# Reading a minibinder interface with an anti-anti-sigma factor

The binder covered a mostly helical surface of an anti-anti-sigma factor family protein from an unclassified Synechococcus. There, valines and leucines lay among small serines and threonines, with several arginines adding positive charge.

Target sequence: MNVSTRLSPKGSLVALVKLPAGQLERALVQKELSQILAKKPKHLLLDLSQVTQIDSRGVSALVWARRACAAADCHLKLCGLGEKAKTVLKVTRLDSLFKTYPSVEAALKDLSDA

Starting minibinder, 76 residues: SPDLDVIRRMYAEIFRLLDRLDAAGERLTDAQDIRVALLYLKTYEEVKRRGLSPEHPEIKDMARRAGDYFVRLVTR

Computed backbone of the complex, before any changes:
């Protein structure tokens, strides 16, 4: 898991979190995101581009992340979803609960316009 | 079909859970959100395991109705 922070063009703190390849695990995501959210970023861009599979554990991790970010007044953005991950979100009807972007770059450009 | 009956029962369980959450009237907890999402995923996996299609008209309708219900509860 790679974590960095930067300022948006408008001066808001942005956390960029690149998830490791393989299976998305709630316990690791919960631990790492809690540490990041303690820094009070306004935006958290979760890069899923290396995640190849999302099962029930992965869904649990994403739902937790959504709630944790909302509680911290942080706007969560999912970036780089693969086709299998998109399918899982669609079939669970969770796709309407997340703001998604094709890439981290696209999400960063959207922050420039806001 | 016996396989479709299993899927119907799984959705009936989901609707019973959603009804209880709706009646409680409070914002869903993290645990409740996760439980609902996991039941949806388990049901989707069972559809595929039994050789059924998520695009089967009855299955698609149950999934749509369950999904719309969950979104209403999360956004109230």
């Amino acid at each position: 898991m790679n974590v960095s922070t930067r300022l948006s063009p408008k001066g808001s703190l942005v956390a960029l979190v690149k998830l490791p390849a393989g299976q998305l695990e709630r316990a690791l995501v919960q631990k790492e995101l809690s540490q990041i959210l303690a820094k009070k970023p306004k935006h958290l861009l979760l890069d899923l581009s290396q995640v190849t599979q999302i099962d029930s554990r992965g869904v649990s991790a994403l739902v937790w992340a959504r709630r944790a970010c909302a509680a911290a007044d942080c706007h969560l953005k999912l970036c780089g979803l693969g086709e299998k991950a998109k399918t899982v979100l669609k079939v669970t009807r969770l796709d309407s609960l997340f703001k998604t972007y094709p890439s981290v770059e696209a999400a960063l450009k959207d922050l420039s316009d806001a | 079909s016996p396989d479709l009956d299993v899927i119907r029962r799984m959705y009936a369980e989901i609707f019973r859970l959603l009804d209880r959450l709706d009646a409680a009237g409070e914002r869903l907890t993290d645990a409740q959100d996760i439980r609902v999402a996991l039941l949806y995923l388990k049901t989707y996996e069972e559809v595929k395991r039994r050789g059924l299609s998520p695009e089967h008209p009855e299955i698609k309708d149950m999934a749509r109705r369950a999904g719309d219900y969950f979104v209403r509860l999360v956004t109230r």

Everything said here about binding, structures and outcomes alike, comes from computational prediction rather than measurement.

The binder's helix 2 lay across target residues from D55 to R67 and reached V91 and T92, while helix 3 met target L94. Each candidate carried one binder mutation and was compared with the incumbent, the best design up to that point. Only improvements were carried forward.

## 1. L41R

L41, in helix 2, rested against target D55, S56 and T92. With arginine there, the candidate was predicted to bind worse. It could not be placed reliably on the target, perhaps because a long, charged side chain fitted poorly where leucine had sat.

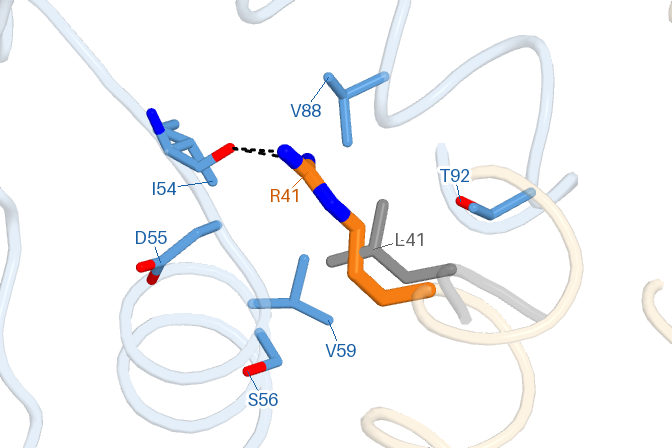
L41R, with the old side chain in gray, the new one in orange, and target residues including D55, S56, V88 and T92 in blue. Throughout, dashed lines are the polar contacts of just the one model drawn; the text counts only contacts that most of the models share.

## 2. G67F

G67, in helix 3, only grazed target R93. Phenylalanine was computed to be unfavorable. No dependable binding arrangement emerged, and one possible reason is that the site had no room for a ring.

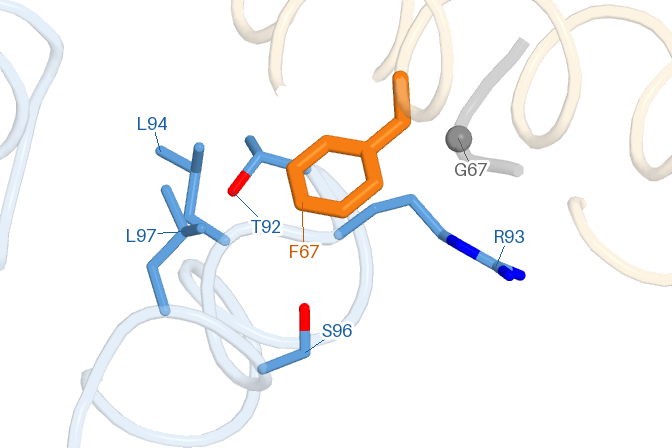
G67F beside target T92, R93, L94, S96 and L97.

## 3. I34A

In helix 2, I34 lay against target S60. Shortening it to alanine reduced predicted binding. The modelled complex became uncertain, suggesting that a lone methyl group was too little to support this part of the interface.

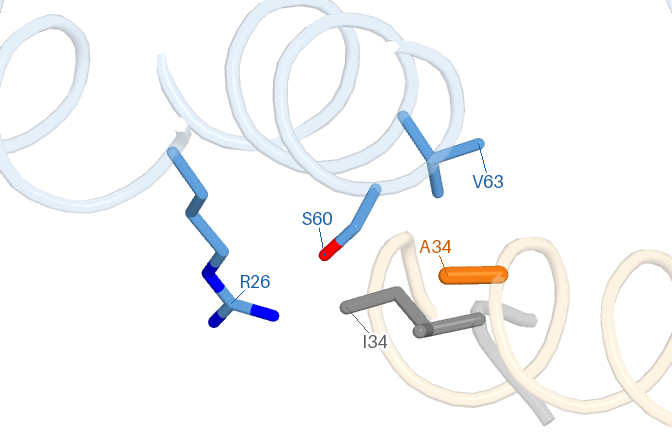
I34A laid onto the earlier design's pose, near target R26, S60 and V63.

## 4. D33V

D33, also in helix 2, touched target V63 and R67 and formed a salt bridge with the latter. The valine candidate was predicted to bind far better and became the incumbent.

V33 settled against target S60. Binder I34 gained contacts with target S56 and R57, and binder R27 with target R67, while binder L38 lost target S56. Partly burying a carboxylate is costly because it must shed water, so a small nonpolar side chain probably suited this spot enough to outweigh the lost salt bridge.

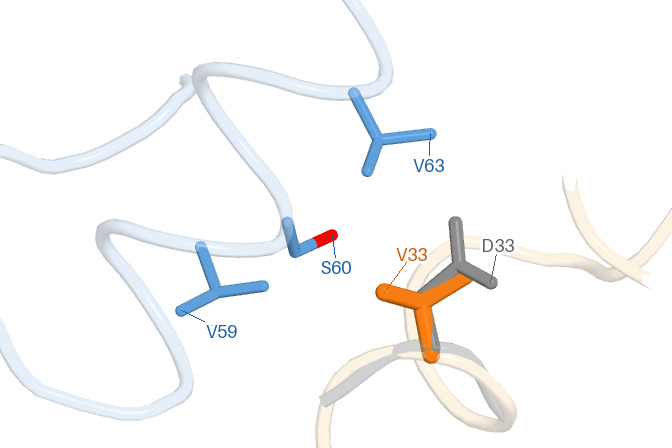
D33V near target V59, S60 and V63, with the old binder laid onto the new pose.

## 5. V71H

From helix 3, V71 lightly brushed target R93, L94, S96 and L97. Histidine was predicted to weaken binding greatly. H71 made a hydrogen bond to target S96, and binder D30 switched its salt bridge from target R26 to R67. A larger, polar ring beside the target's leucines may have disturbed the fit by more than the hydrogen bond repaid.

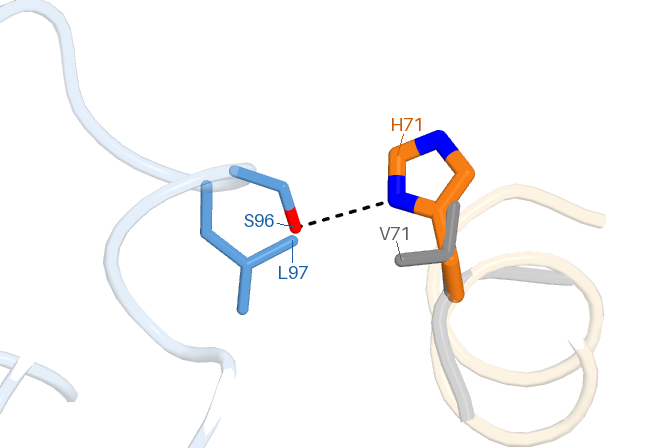
V71H near target S96 and L97, with the old binder laid onto the new pose.

## 6. I34T

I34 now contacted target S56, R57 and S60. Threonine left predicted binding essentially unchanged, so isoleucine stayed. T34 still met S56 and R57, and it hydrogen-bonded to S60. Unlike alanine, threonine shares isoleucine's branch near the backbone, which may have preserved enough shape against these polar neighbors.

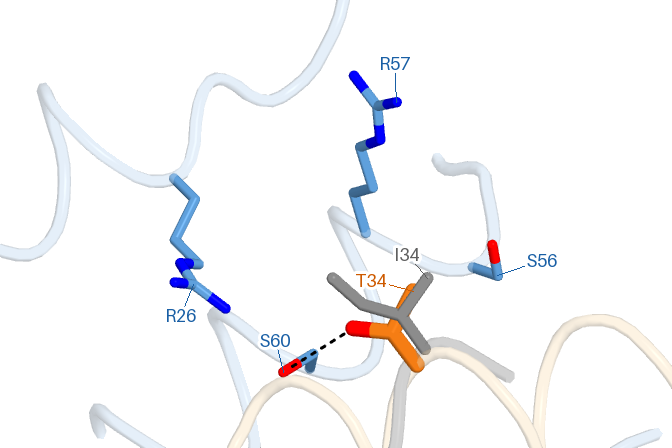
I34T among target R26, S56, R57 and S60.

## 7. Y40Q

The ring of Y40, in helix 2, leaned on target V91 and T92. Glutamine improved predicted binding and was carried forward. Q40 touched T92 and hydrogen-bonded to its backbone, although some contacts elsewhere were lost. A flexible amide could plausibly reach a backbone group that the rigid ring could not.

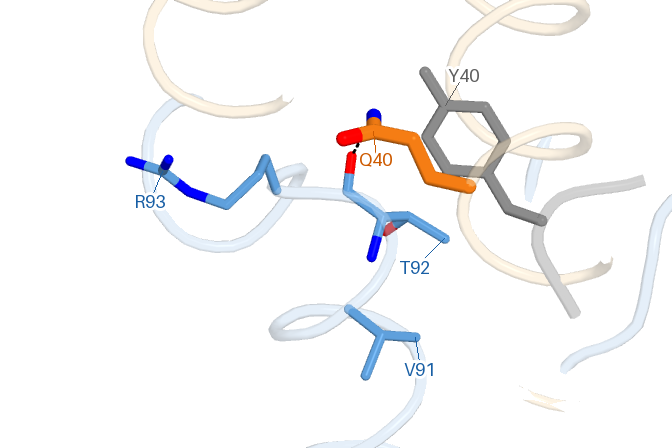
Y40Q beside target V91, T92 and R93.

## 8. F70M

F70, in helix 3, sat against target R93. By the model, the methionine candidate was far less likely to bind. M70 touched R93 too, so the contacts did not explain the drop. The ring's flat, rigid shape may have mattered.

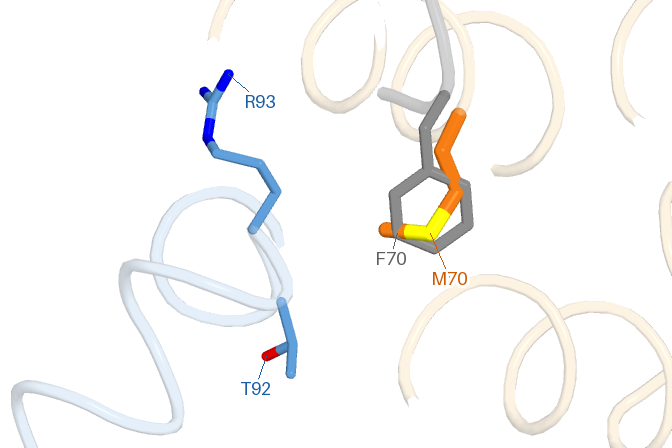
F70M beside target T92 and R93.

## 9. L41F

In this incumbent, L41 contacted target V88. Predicted binding was reduced with phenylalanine. F41 reached target D55, S56, V88, V91 and T92, but touching more residues need not mean fitting better. Together with L41R, this suggested a space better sized for leucine than for larger side chains.

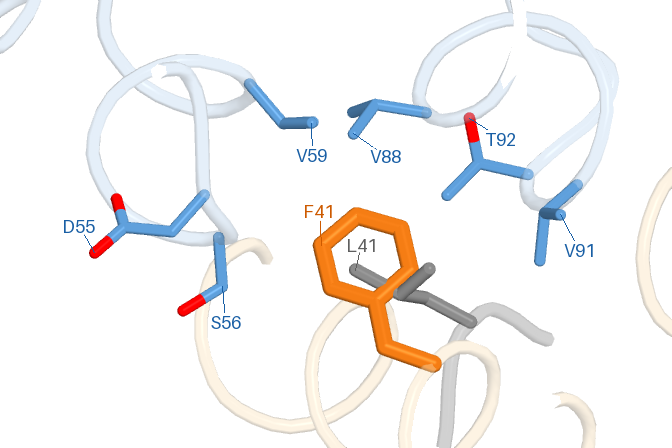
L41F among target D55, S56, V59, V88, V91 and T92.

## 10. L38G

L38, in helix 2, lay against target S56 and V59. Replacing it with glycine was computed to be favorable, and this candidate became the incumbent. G38 scarcely reached S56, while binder L41 gained contact with target T92. Glycine usually costs helix stability, but removing bulk here may have let the helix seat better.

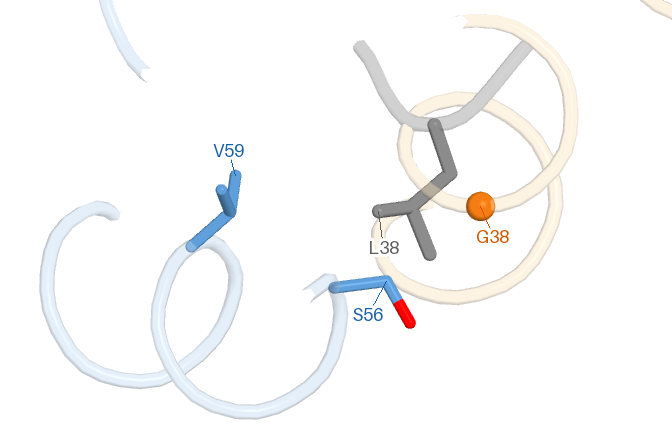
L38G opposite target S56 and V59.

## 11. D68S

D68, in helix 3, formed a salt bridge with target R93. The serine candidate was predicted to bind about as well, and the incumbent stood. S68 made only faint contact with R93. The ion pair apparently added little, as is common when water competes for both charges.

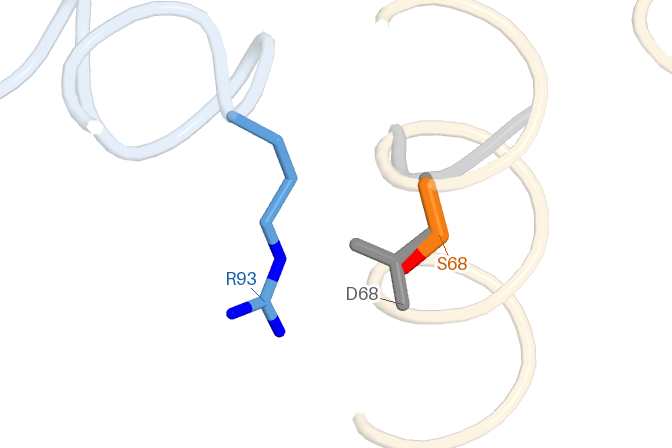
D68S beside target R93.

## 12. Y44T

Y44, in helix 2, covered target T87 and V91. Predicted binding held steady with threonine, which was not adopted. T44 retained only V91; binder R64 gained target R93, and binder L41 lost target T92. The ring's extra reach seemed dispensable.

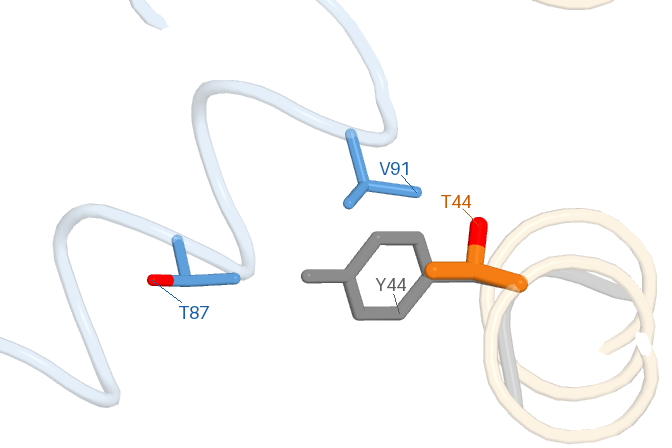
Y44T near target T87 and V91.

## 13. Y44R

The same tyrosine, still on target T87 and V91, was changed to arginine. This made no appreciable difference to predicted binding, and Y44 remained. R44 also kept V91, suggesting that quite different side chains could supply that contact.

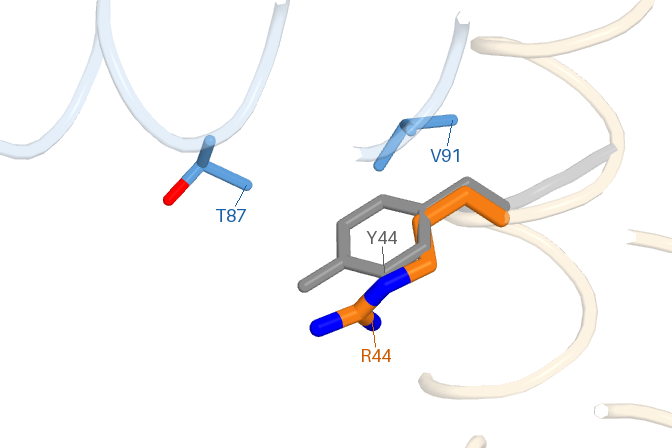
Y44R near target T87 and V91.

## 14. F70R

By this point, F70 rested on target T92 and L94. Arginine was computed to be strongly unfavorable. R70 hydrogen-bonded to the T92 backbone but gave up the ring's packing, and binder D30 lost its salt bridge to target R26. Since methionine had also fared badly, the position probably needed aromatic shape as well as nonpolar character.

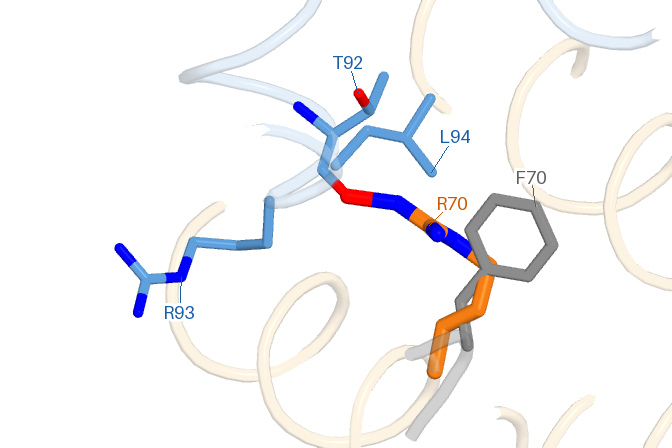
F70R beside target T92, R93 and L94.

## 15. R64E

R64, in helix 3, made glancing contact with target R93. Reversing its charge with glutamate left predicted binding about the same, so the mutation was set aside. E64 lay against R93 without forming a salt bridge, and water may have screened any added attraction.

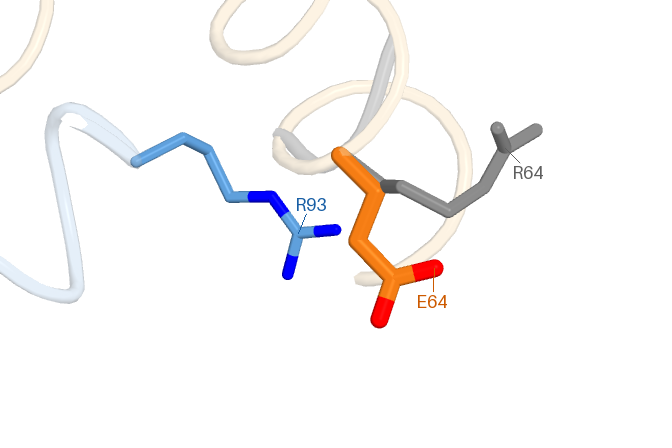
R64E beside target R93.

## 16. D30F

D30, in helix 2, was paired with target R26 in a salt bridge. By the model, the phenylalanine candidate was about equally likely to bind, and aspartate was retained. F30 spread over target R26, V63, W64 and R67. The new packing may have roughly offset the lost ion pair.

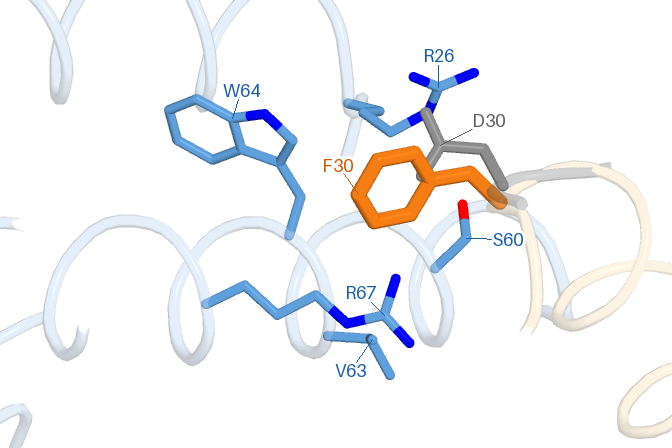
D30F among target R26, S60, V63, W64 and R67.

## 17. A63S

A63, in helix 3, sat just within reach of target R93. Serine was computed to be neutral and was not kept. S63 only skimmed target V91 and R93, so its hydroxyl probably had little to engage.

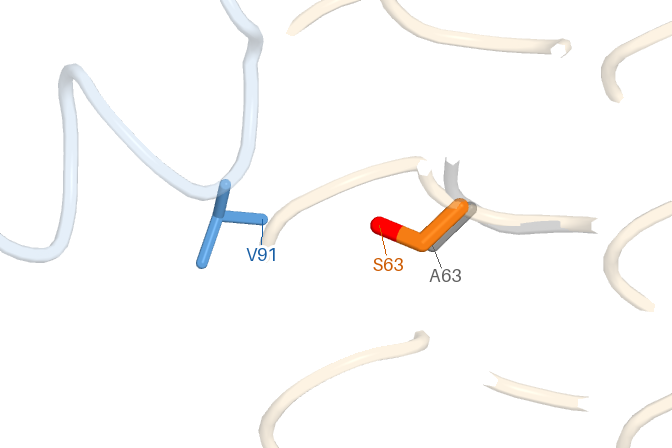
A63S near target V91.

## 18. R27Q

The binder's loop residue R27 lay against target R67, bringing like charges close together. With glutamine, predicted binding was effectively unchanged, and the incumbent stayed. Q27 kept the contact without the charge, implying that any repulsion had cost little.

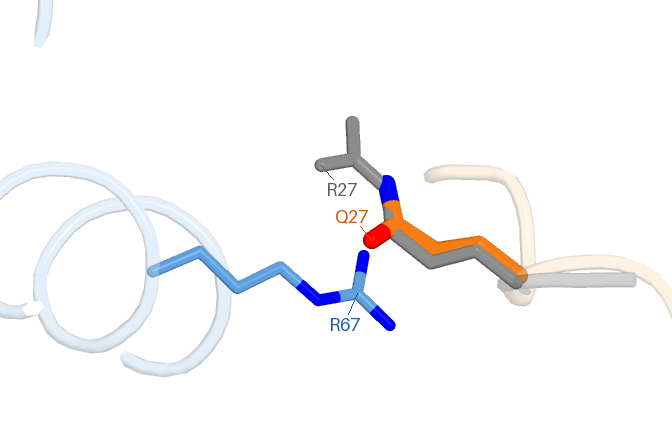
R27Q beside target R67.

## The resulting design and what the target wants

The best design carried D33V/L38G/Y40Q and was predicted to bind far better than the start, with a confidently modelled interface.

Final sequence: SPDLDVIRRMYAEIFRLLDRLDAAGERLTDAQVIRVAGLQLKTYEEVKRRGLSPEHPEIKDMARRAGDYFVRLVTR

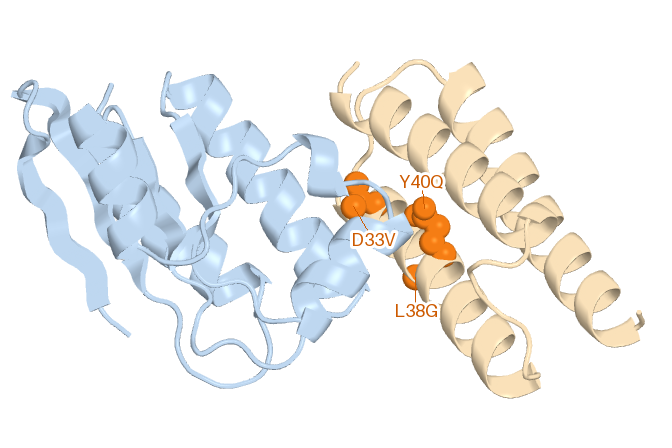
The whole final complex, with the target in pale blue, the binder in pale orange, and side chains that differ from the start as orange spheres.

Along binder helix 2, the predictions favored compact side chains facing the target's S56 to V63 stretch: valine over aspartate at 33, branched isoleucine or threonine at 34, and glycine over leucine at 38. Toward target V88, V91 and T92, they favored leucine at 41 and glutamine at 40. Q40 still touched T92 in the final model, but its backbone hydrogen bond was absent, leaving that explanation tentative.

On helix 3, the predictions favored phenylalanine at 70, against target T92 and L94, and valine at 71, against target R93, L94 and L97. Binder positions 27, 30, 44, 63, 64 and 68 tolerated the substitutions tried, including changes of charge.

The models argued against alanine at binder position 34, larger residues at 41, a bulky ring at 67, loss of the ring at 70 and histidine at 71. Overall, they appeared to reward a well-matched shape more than salt bridges or sheer breadth of contact.